# Mutating a minibinder against a Clostridium tyrosine-type recombinase/integrase

The starting design is a 63-residue helical minibinder: MLKQLKKLFMEIFLPIVDFLYEAYLKAGKEGKKEVRKIHREAHKIYVAIRNILDELIEEEEKQ

Its target is a tyrosine-type recombinase/integrase from Clostridium, or possibly one domain of it: MKTRVINIEEYKAILTTIGSGFTFKVNGADRKFRPNQRVKLALMLEGNLGVRIGDTLNLTLNSFRNNGTNIVLDIVEEKTGKNRTFTAPKELYLVVKEYALDNKLSTDDKLFPITERAVQKQLKIVCNYLGLENISTHSFRKFYANEIFNNNGQNIELVRALLQHSTIAITQKYLGVSSKEIESAISNHVHIV

Modelled complex:
Amino acid sequence: MKTRVINIEEYKAILTTIGSGFTFKVNGADRKFRPNQRVKLALMLEGNLGVRIGDTLNLTLNSFRNNGTNIVLDIVEEKTGKNRTFTAPKELYLVVKEYALDNKLSTDDKLFPITERAVQKQLKIVCNYLGLENISTHSFRKFYANEIFNNNGQNIELVRALLQHSTIAITQKYLGVSSKEIESAISNHVHIV
Amino acid sequence: MLKQLKKLFMEIFLPIVDFLYEAYLKAGKEGKKEVRKIHREAHKIYVAIRNILDELIEEEEKQ
């Protein structure tokens, strides 16, 4: 397969490097990769929420709702048109609010006004600099899946429920499926760099 | 014990951040600068306390 899973050390190295910036050479000439908090946070959200990168790039502050008990993230998937509802960790929501303040965003502004292709290009530059191969934006969604699997008793059904289920999201909404188990799993998966 | 204290600490900070963001939206140009400065300092304190709690929890779990 072309795209591989990244481990926690690679996750941290990639995001730290994106956030710090670096100088590298193209055809003998120096080029600068400027610190990029926007791409860093977009990939961090994918790695912590398991939302596809295309949908992550469409997020606004209005996508996150604090209902007093949970932070709720509502997404209409670009690819399928399906409605999905996720529980977001409270720590991650705090990071998003700080980012929005730092970038002077209103509640309806896109958090990440960039294309998926632009994110992939920047990620490629960073990975080449670090000597890492076969990594794409999808690697961060695979990181999410792998971490949930390994840290929650290797529960494949939990991973399936968290990753790819608008039907499960709908069922949770109507049937009151235990949000405490989902909330605990999400809260325990916070890797902010 | 410590994990519940960390959860409570985060739940105390969330309304503070929401309040600062609302103040930011309503403030004039000069007020927005002050609110952003206050928010950055509050976040530094939050991170420092969270890191201490994480270390103490980790030490307790090794026993």

Every structure and binding effect here is computed rather than measured.

The binder lays two helices against the target helix spanning K90 to D102 and the loop after it. From binder helix 1, M10, L14 and V17 cover a target patch made of K90, E91, Y93, L94 and K97, while Y21 and Y24 sit further along, around target L101. Binder E11 pairs with target K90, and binder D18 pairs with target K97 and hydrogen-bonds to target N66 and Y93.

From helix 2, R36, H39 and H43 face the region around target E98 and L101, Y46 rests on target L94, and R50 forms a salt bridge with target E91. All mutations are in the binder, and each mutant is built on and compared with the template, meaning the best design so far.

1. With V17W, the complex is likely looser than with the template. V17 sits against target L94 and K97, whereas the tryptophan mutant cannot be placed on the target with confidence. An indole is probably too large for the space valine fills, and V17 stays.

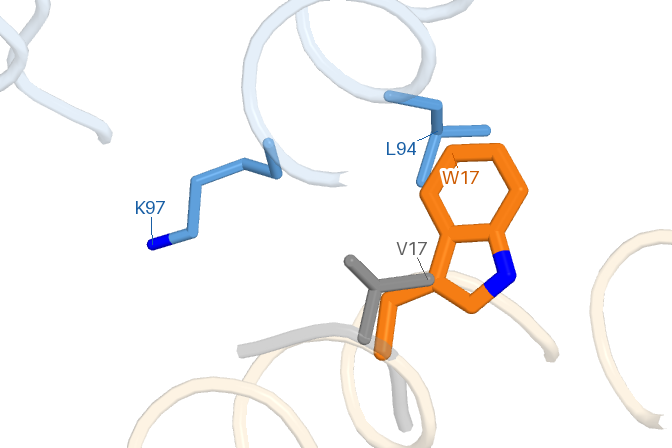
V17W overlaid on the template's pose near target L94 and K97, with the old side chain gray, the new one orange and target residues blue. Dashes in these pictures mark polar contacts in a single prediction; a bond that most other predictions lack is treated as absent in the text.

2. Once L14F is in the sequence, predicted affinity is about unchanged. Phenylalanine keeps leucine's contacts with target K90, Y93 and L94 and also reaches target I71. Binder R36 gains salt bridges, but D18 loses its hydrogen bond to target Y93, and binder V17 and Y21 lose some packing. The gains and losses may cancel, and the template keeps L14.

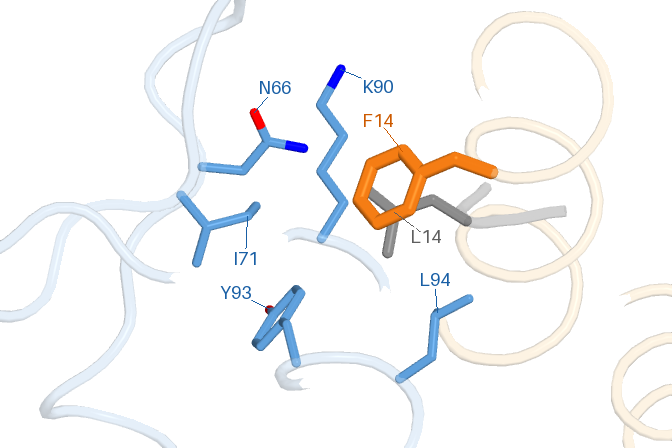
L14F with target N66, I71, K90, Y93 and L94.

3. If E11D, Y24F, R40Q and R50K are introduced together, binding is expected to weaken. In the template, E11 and R50 pair with target K90 and E91, Y24 lies against target L101 and K104, and R40 only grazes target D102. The mutant has no reliable bound model. Shorter charged side chains might struggle to reach their partners, but no single mutation can be blamed, and none is kept.

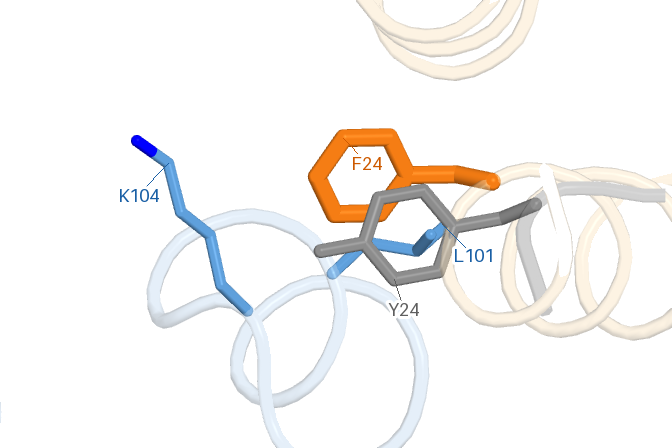
Y24F overlaid on the template's pose, with target L101 and K104.

4. The H39F mutant is predicted to bind far more strongly than the template. Histidine contacts target E98 and L101, and phenylalanine extends that to target K97. Binder D18 also settles against target Y93, and binder Y21 gains a hydrogen bond to the backbone of target A100. A larger, nonpolar ring plausibly suits a surface built from leucine and the carbon stems of charged side chains. This becomes the template.

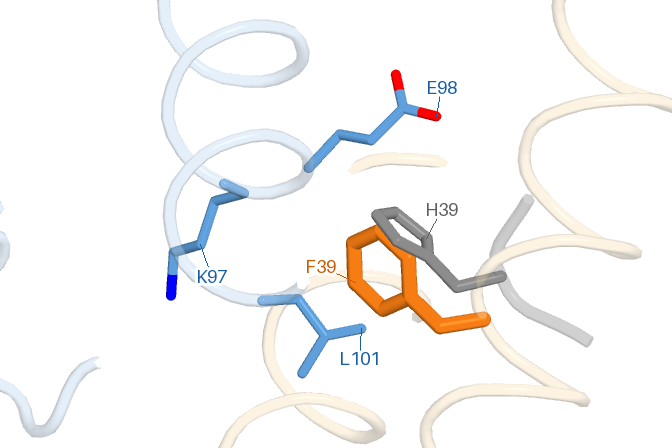
H39F with target K97, E98 and L101.

5. The binder bearing K6Y likely forms a looser complex than the template. K6 has no lasting target contact here, while tyrosine touches and hydrogen-bonds to target E91. However, that glutamate loses its hydrogen bond from binder Y46 and its salt bridge with binder R50. The new contact seems to displace more useful ones, so K6 stays.

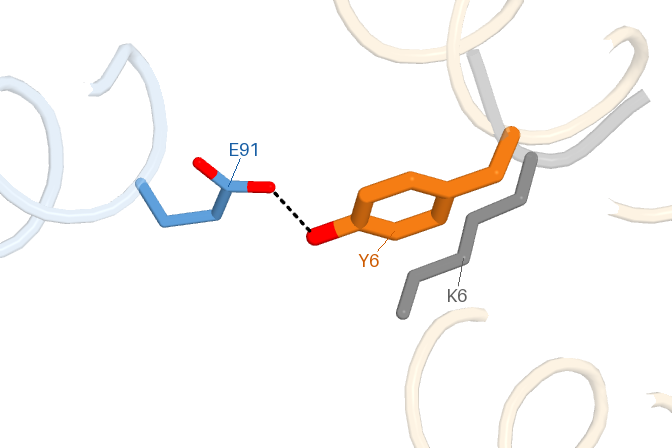
K6Y with target E91.

6. With F13L in the sequence, computed affinity is lower. Both side chains lie against target L94, and binder L14 even gains a contact with target I71, so the contacts do not explain the drop. The ring may simply fill the space better. F13 is retained.

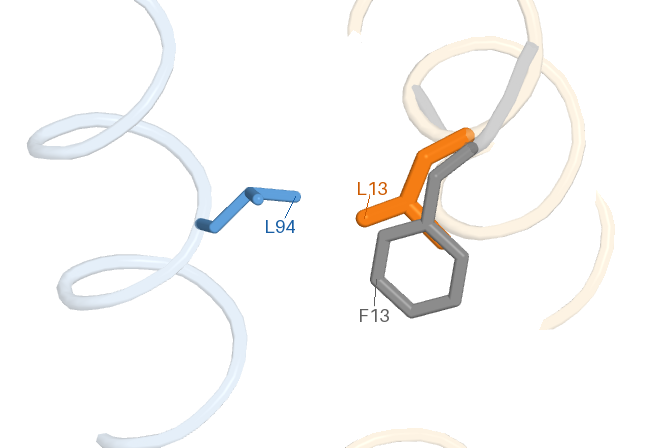
F13L with target L94.

7. If R36Q is introduced, binding is predicted to weaken sharply. Glutamine still touches target L101 and hydrogen-bonds to its backbone, but gives up arginine's contact with target K104. Binder M10 also loses target L94, and binder Y21 loses its bond to the target A100 backbone. Arginine's reach appears to be worth more than any repulsion from the nearby lysine, and R36 stays.

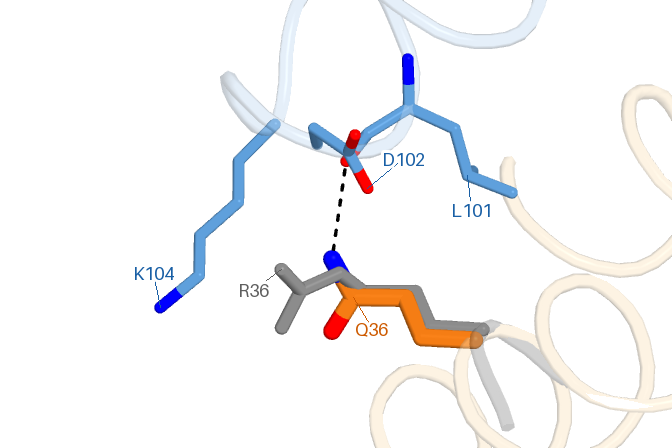
R36Q with target L101, D102 and K104.

8. The L25T mutant is modelled as binding far more weakly than the template. L25 only brushes the target loop at L105, S106 and T107, and threonine makes no consistent contact. The bond from binder Y21 to the target A100 backbone disappears again. Leucine may help hold Y21 in place, or threonine, a poorer helix former, may unsettle this stretch. The mutation is dropped.

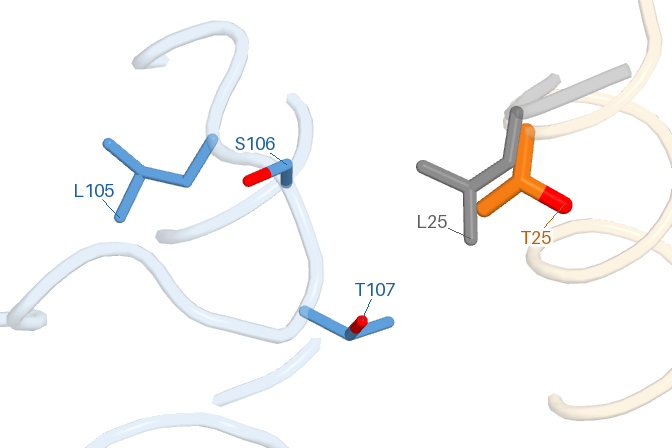
L25T with target L105, S106 and T107.

9. With V17I, the complex is likely about as tight as with the template. Isoleucine covers target L94 and K97 just as valine does. Binder L14 picks up target I71, while binder R36 loses its bond to the target L101 backbone. There seems to be room for an extra methyl group but no reward for it, so V17 remains.

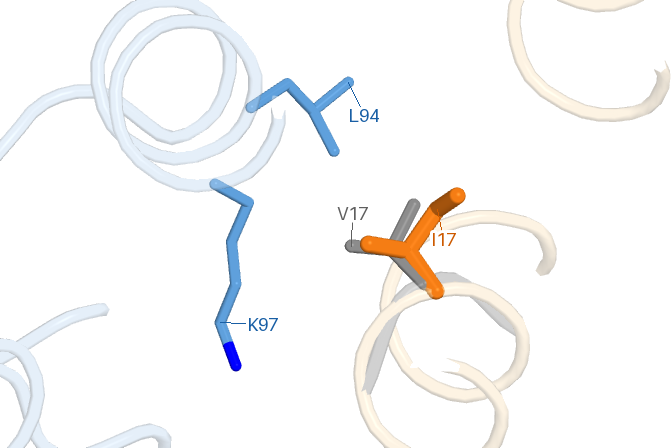
V17I with target L94 and K97.

10. Once L14I is in place, predicted affinity is higher. Both isomers contact target K90, Y93 and L94, and the only other change is that binder M10 loses target L94, so the contacts give no clear reason. Branching closer to the backbone may fit this patch more snugly. I14 joins F39 in the template.

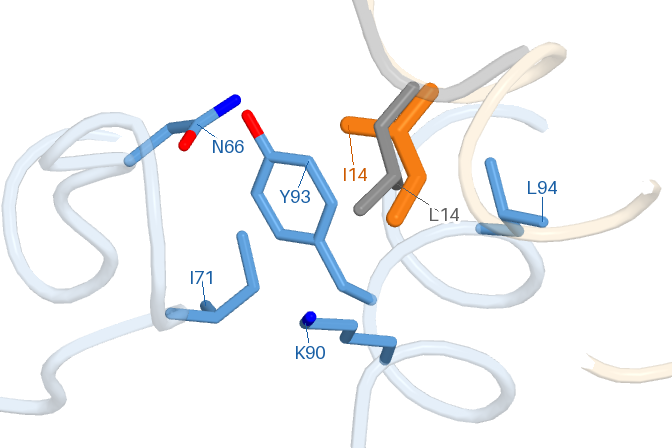
L14I with target N66, I71, K90, Y93 and L94.

11. If M10L, R40K, H43Y and Y46F are introduced together, binding is expected to improve. L10 keeps methionine's contacts with target K90 and E91, and K40 keeps the salt bridge that R40 now makes with target D102. Y43 adds target L94 to histidine's contact with target E98. F46 stays on target L94 but, lacking a hydroxyl, loses the hydrogen bond to target E91. Elsewhere, binder K6 pairs with target E91, I14 reaches target I71 and L25 meets target S106, while R36 loses a bond to the target D102 backbone. Wider coverage by Y43 could contribute, though no mutation is tested alone. All four enter the template.

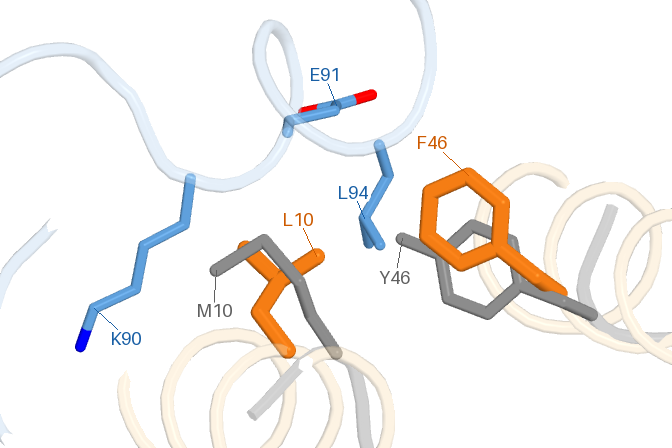
M10L and Y46F with target K90, E91 and L94.

12. The A42Q mutant is predicted to bind about as strongly as the template. Neither alanine nor glutamine engages the target consistently, which probably explains the indifference. A new salt bridge from binder K40 to target E98 brings no evident benefit, and A42 stays.

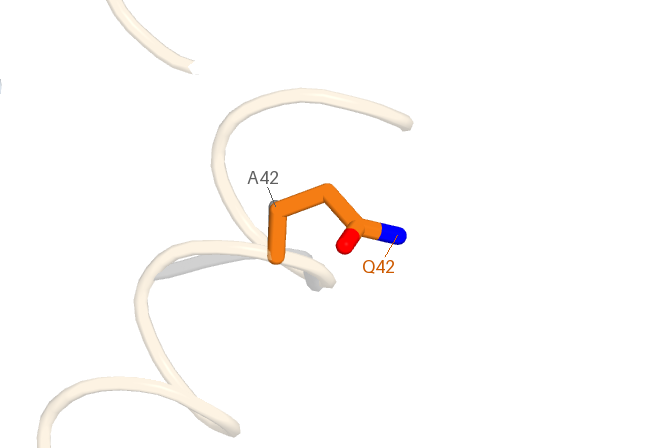
A42Q, with no target residue close enough to draw.

13. The complex with the E30A binder is likely no tighter or looser than with the template. Position 30 has no persistent target contact before or after, so its charge seems dispensable for the interface. The template keeps E30.

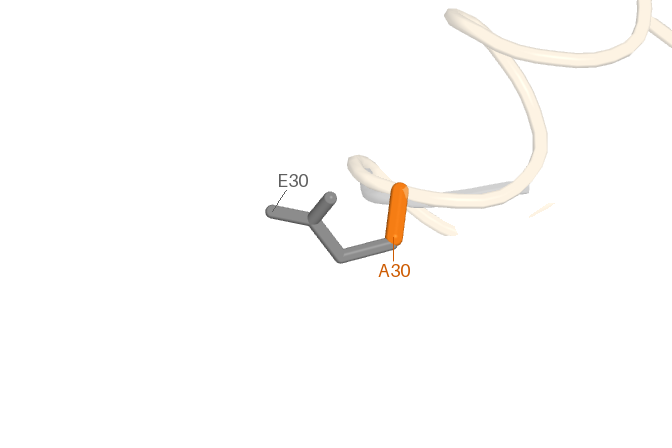
E30A, with no target residue near enough to show.

14. Once L10M, V17Q, Y24K and Y43W are in the sequence, computed affinity is far lower. In the template, L10 touches target K90 and E91, V17 target L94 and K97, Y24 target L101, and Y43 target L94 and E98. No trustworthy placement emerges for the mutant. Polar side chains facing the target leucines are a plausible cause, as is tryptophan's bulk, but these cannot be separated. The set is discarded.

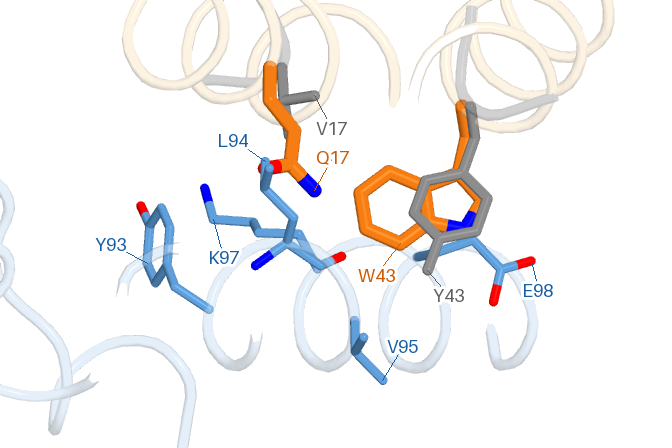
Y43W and V17Q overlaid on the template's pose, with target Y93, L94, V95, K97 and E98.

15. If L10M, E11K, I14L and F39R are introduced, binding is predicted to weaken greatly. The binder shifts on the target. K11 loses glutamate's salt bridge to target K90, M10 also leaves that lysine, and L14 trades target I71 and Y93 for E91. R39 pairs with target E98 and D102 and still touches target L101, but no longer covers target K97. Binder D18 loses its bond to target Y93. New salt bridges, including binder E22 to target K97 and binder E58 to target K12, apparently cannot offset a charge reversal combined with the removal of two earlier gains. The template stands.

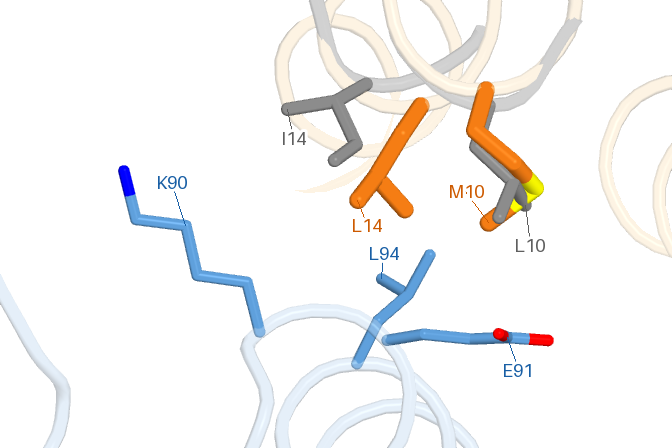
I14L and L10M with target K90, E91 and L94, the old binder overlaid on the new pose.

16. The I45K mutant is expected to bind about as well as the template. Neither side chain holds a contact with the target, so this position seems to tolerate a charge. Binder R36 regains its bond to the target D102 backbone without apparent effect, and I45 stays.

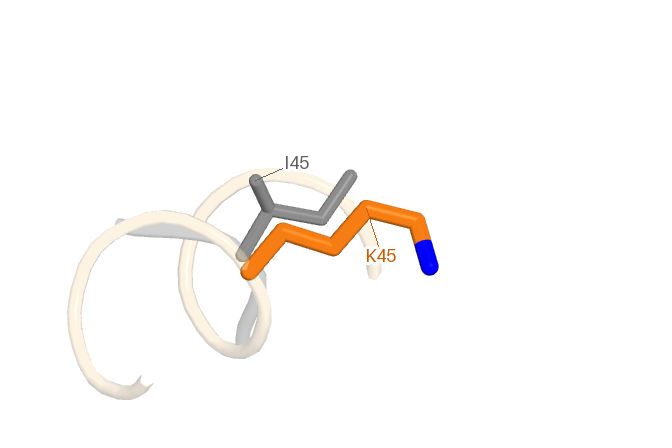
I45K, with no target residue within drawing range.

17. The binder bearing K6Y, Y21A, E30A and A48K likely forms a much looser complex than the template. Y21 nestles among target L61, K97, A100 and L101 and hydrogen-bonds to the target backbone at A100, L101 and L105, whereas alanine scarcely reaches target K97. Y6 replaces a salt bridge to target E91 with a hydrogen bond, and positions 30 and 48 stay off the interface. Losing Y21 is the most likely cause, but it is not isolated, and K6Y was already unfavorable on an earlier template. None is kept.

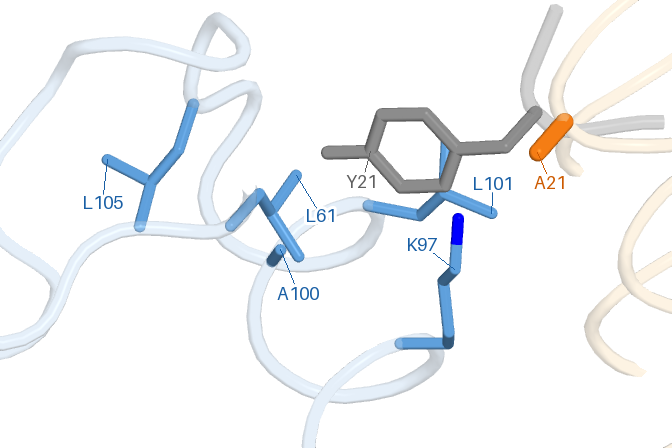
Y21A with target L61, K97, A100, L101 and L105.

18. With E41K in the sequence, predicted affinity is essentially unchanged. Neither glutamate nor lysine has a stable partner on the target, which is presumably why reversing this charge matters so little. E41 remains.

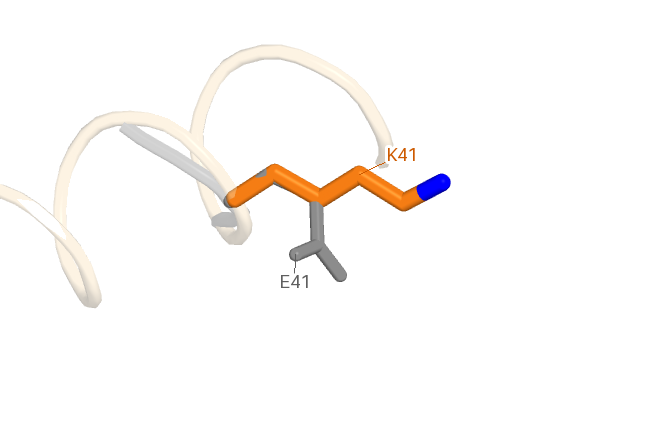
E41K, with no target residue close enough to appear.

The best design overall is mutant 11, which carries M10L, L14I, H39F, R40K, H43Y and Y46F. Its interface is modelled with confidence, and it is predicted to bind far better than the starting design.

Its sequence is: MLKQLKKLFLEIFIPIVDFLYEAYLKAGKEGKKEVRKIFKEAYKIFVAIRNILDELIEEEEKQ

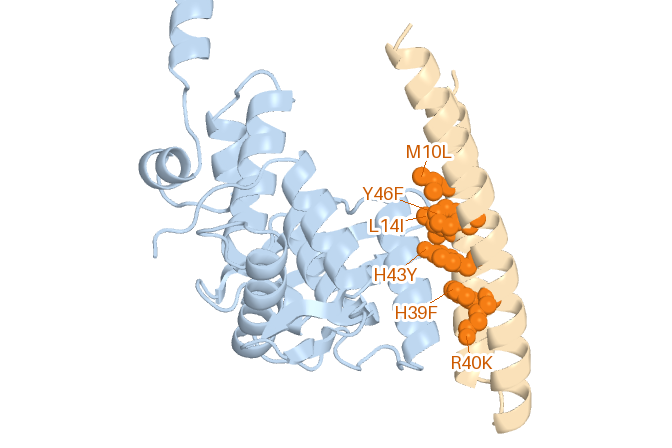
The whole final complex, with the target pale blue, the binder pale orange and side chains that differ from the start as orange spheres.

For this target, the predictions favor nonpolar coverage of its L94 and L101 and the side-chain stems around them. On the binder, the clearest gains come from phenylalanine at 39 and isoleucine at 14. Phenylalanine is preferred to leucine at 13, and position 17 suits a compact branched residue, valine or isoleucine. L10, K40, Y43 and F46 are favored as a group. Toward the target loop, the predictions favor leucine at 25, arginine at 36 and, on less direct evidence, tyrosine at 21, which offers both a ring for packing and a hydroxyl for the target backbone.

Around that core, the favored design matches charges: binder E11 and D18 face target K90 and K97, binder K6 and R50 face target E91, and binder R36 and K40 face target D102. The predictions argue against tryptophan at 17, tyrosine at 6, threonine at 25 and glutamine at 36, and against combinations that put polar residues into the nonpolar core or strip away Y21. Binder positions 30, 41, 42 and 45 tolerate the substitutions tried but offer no predicted gain.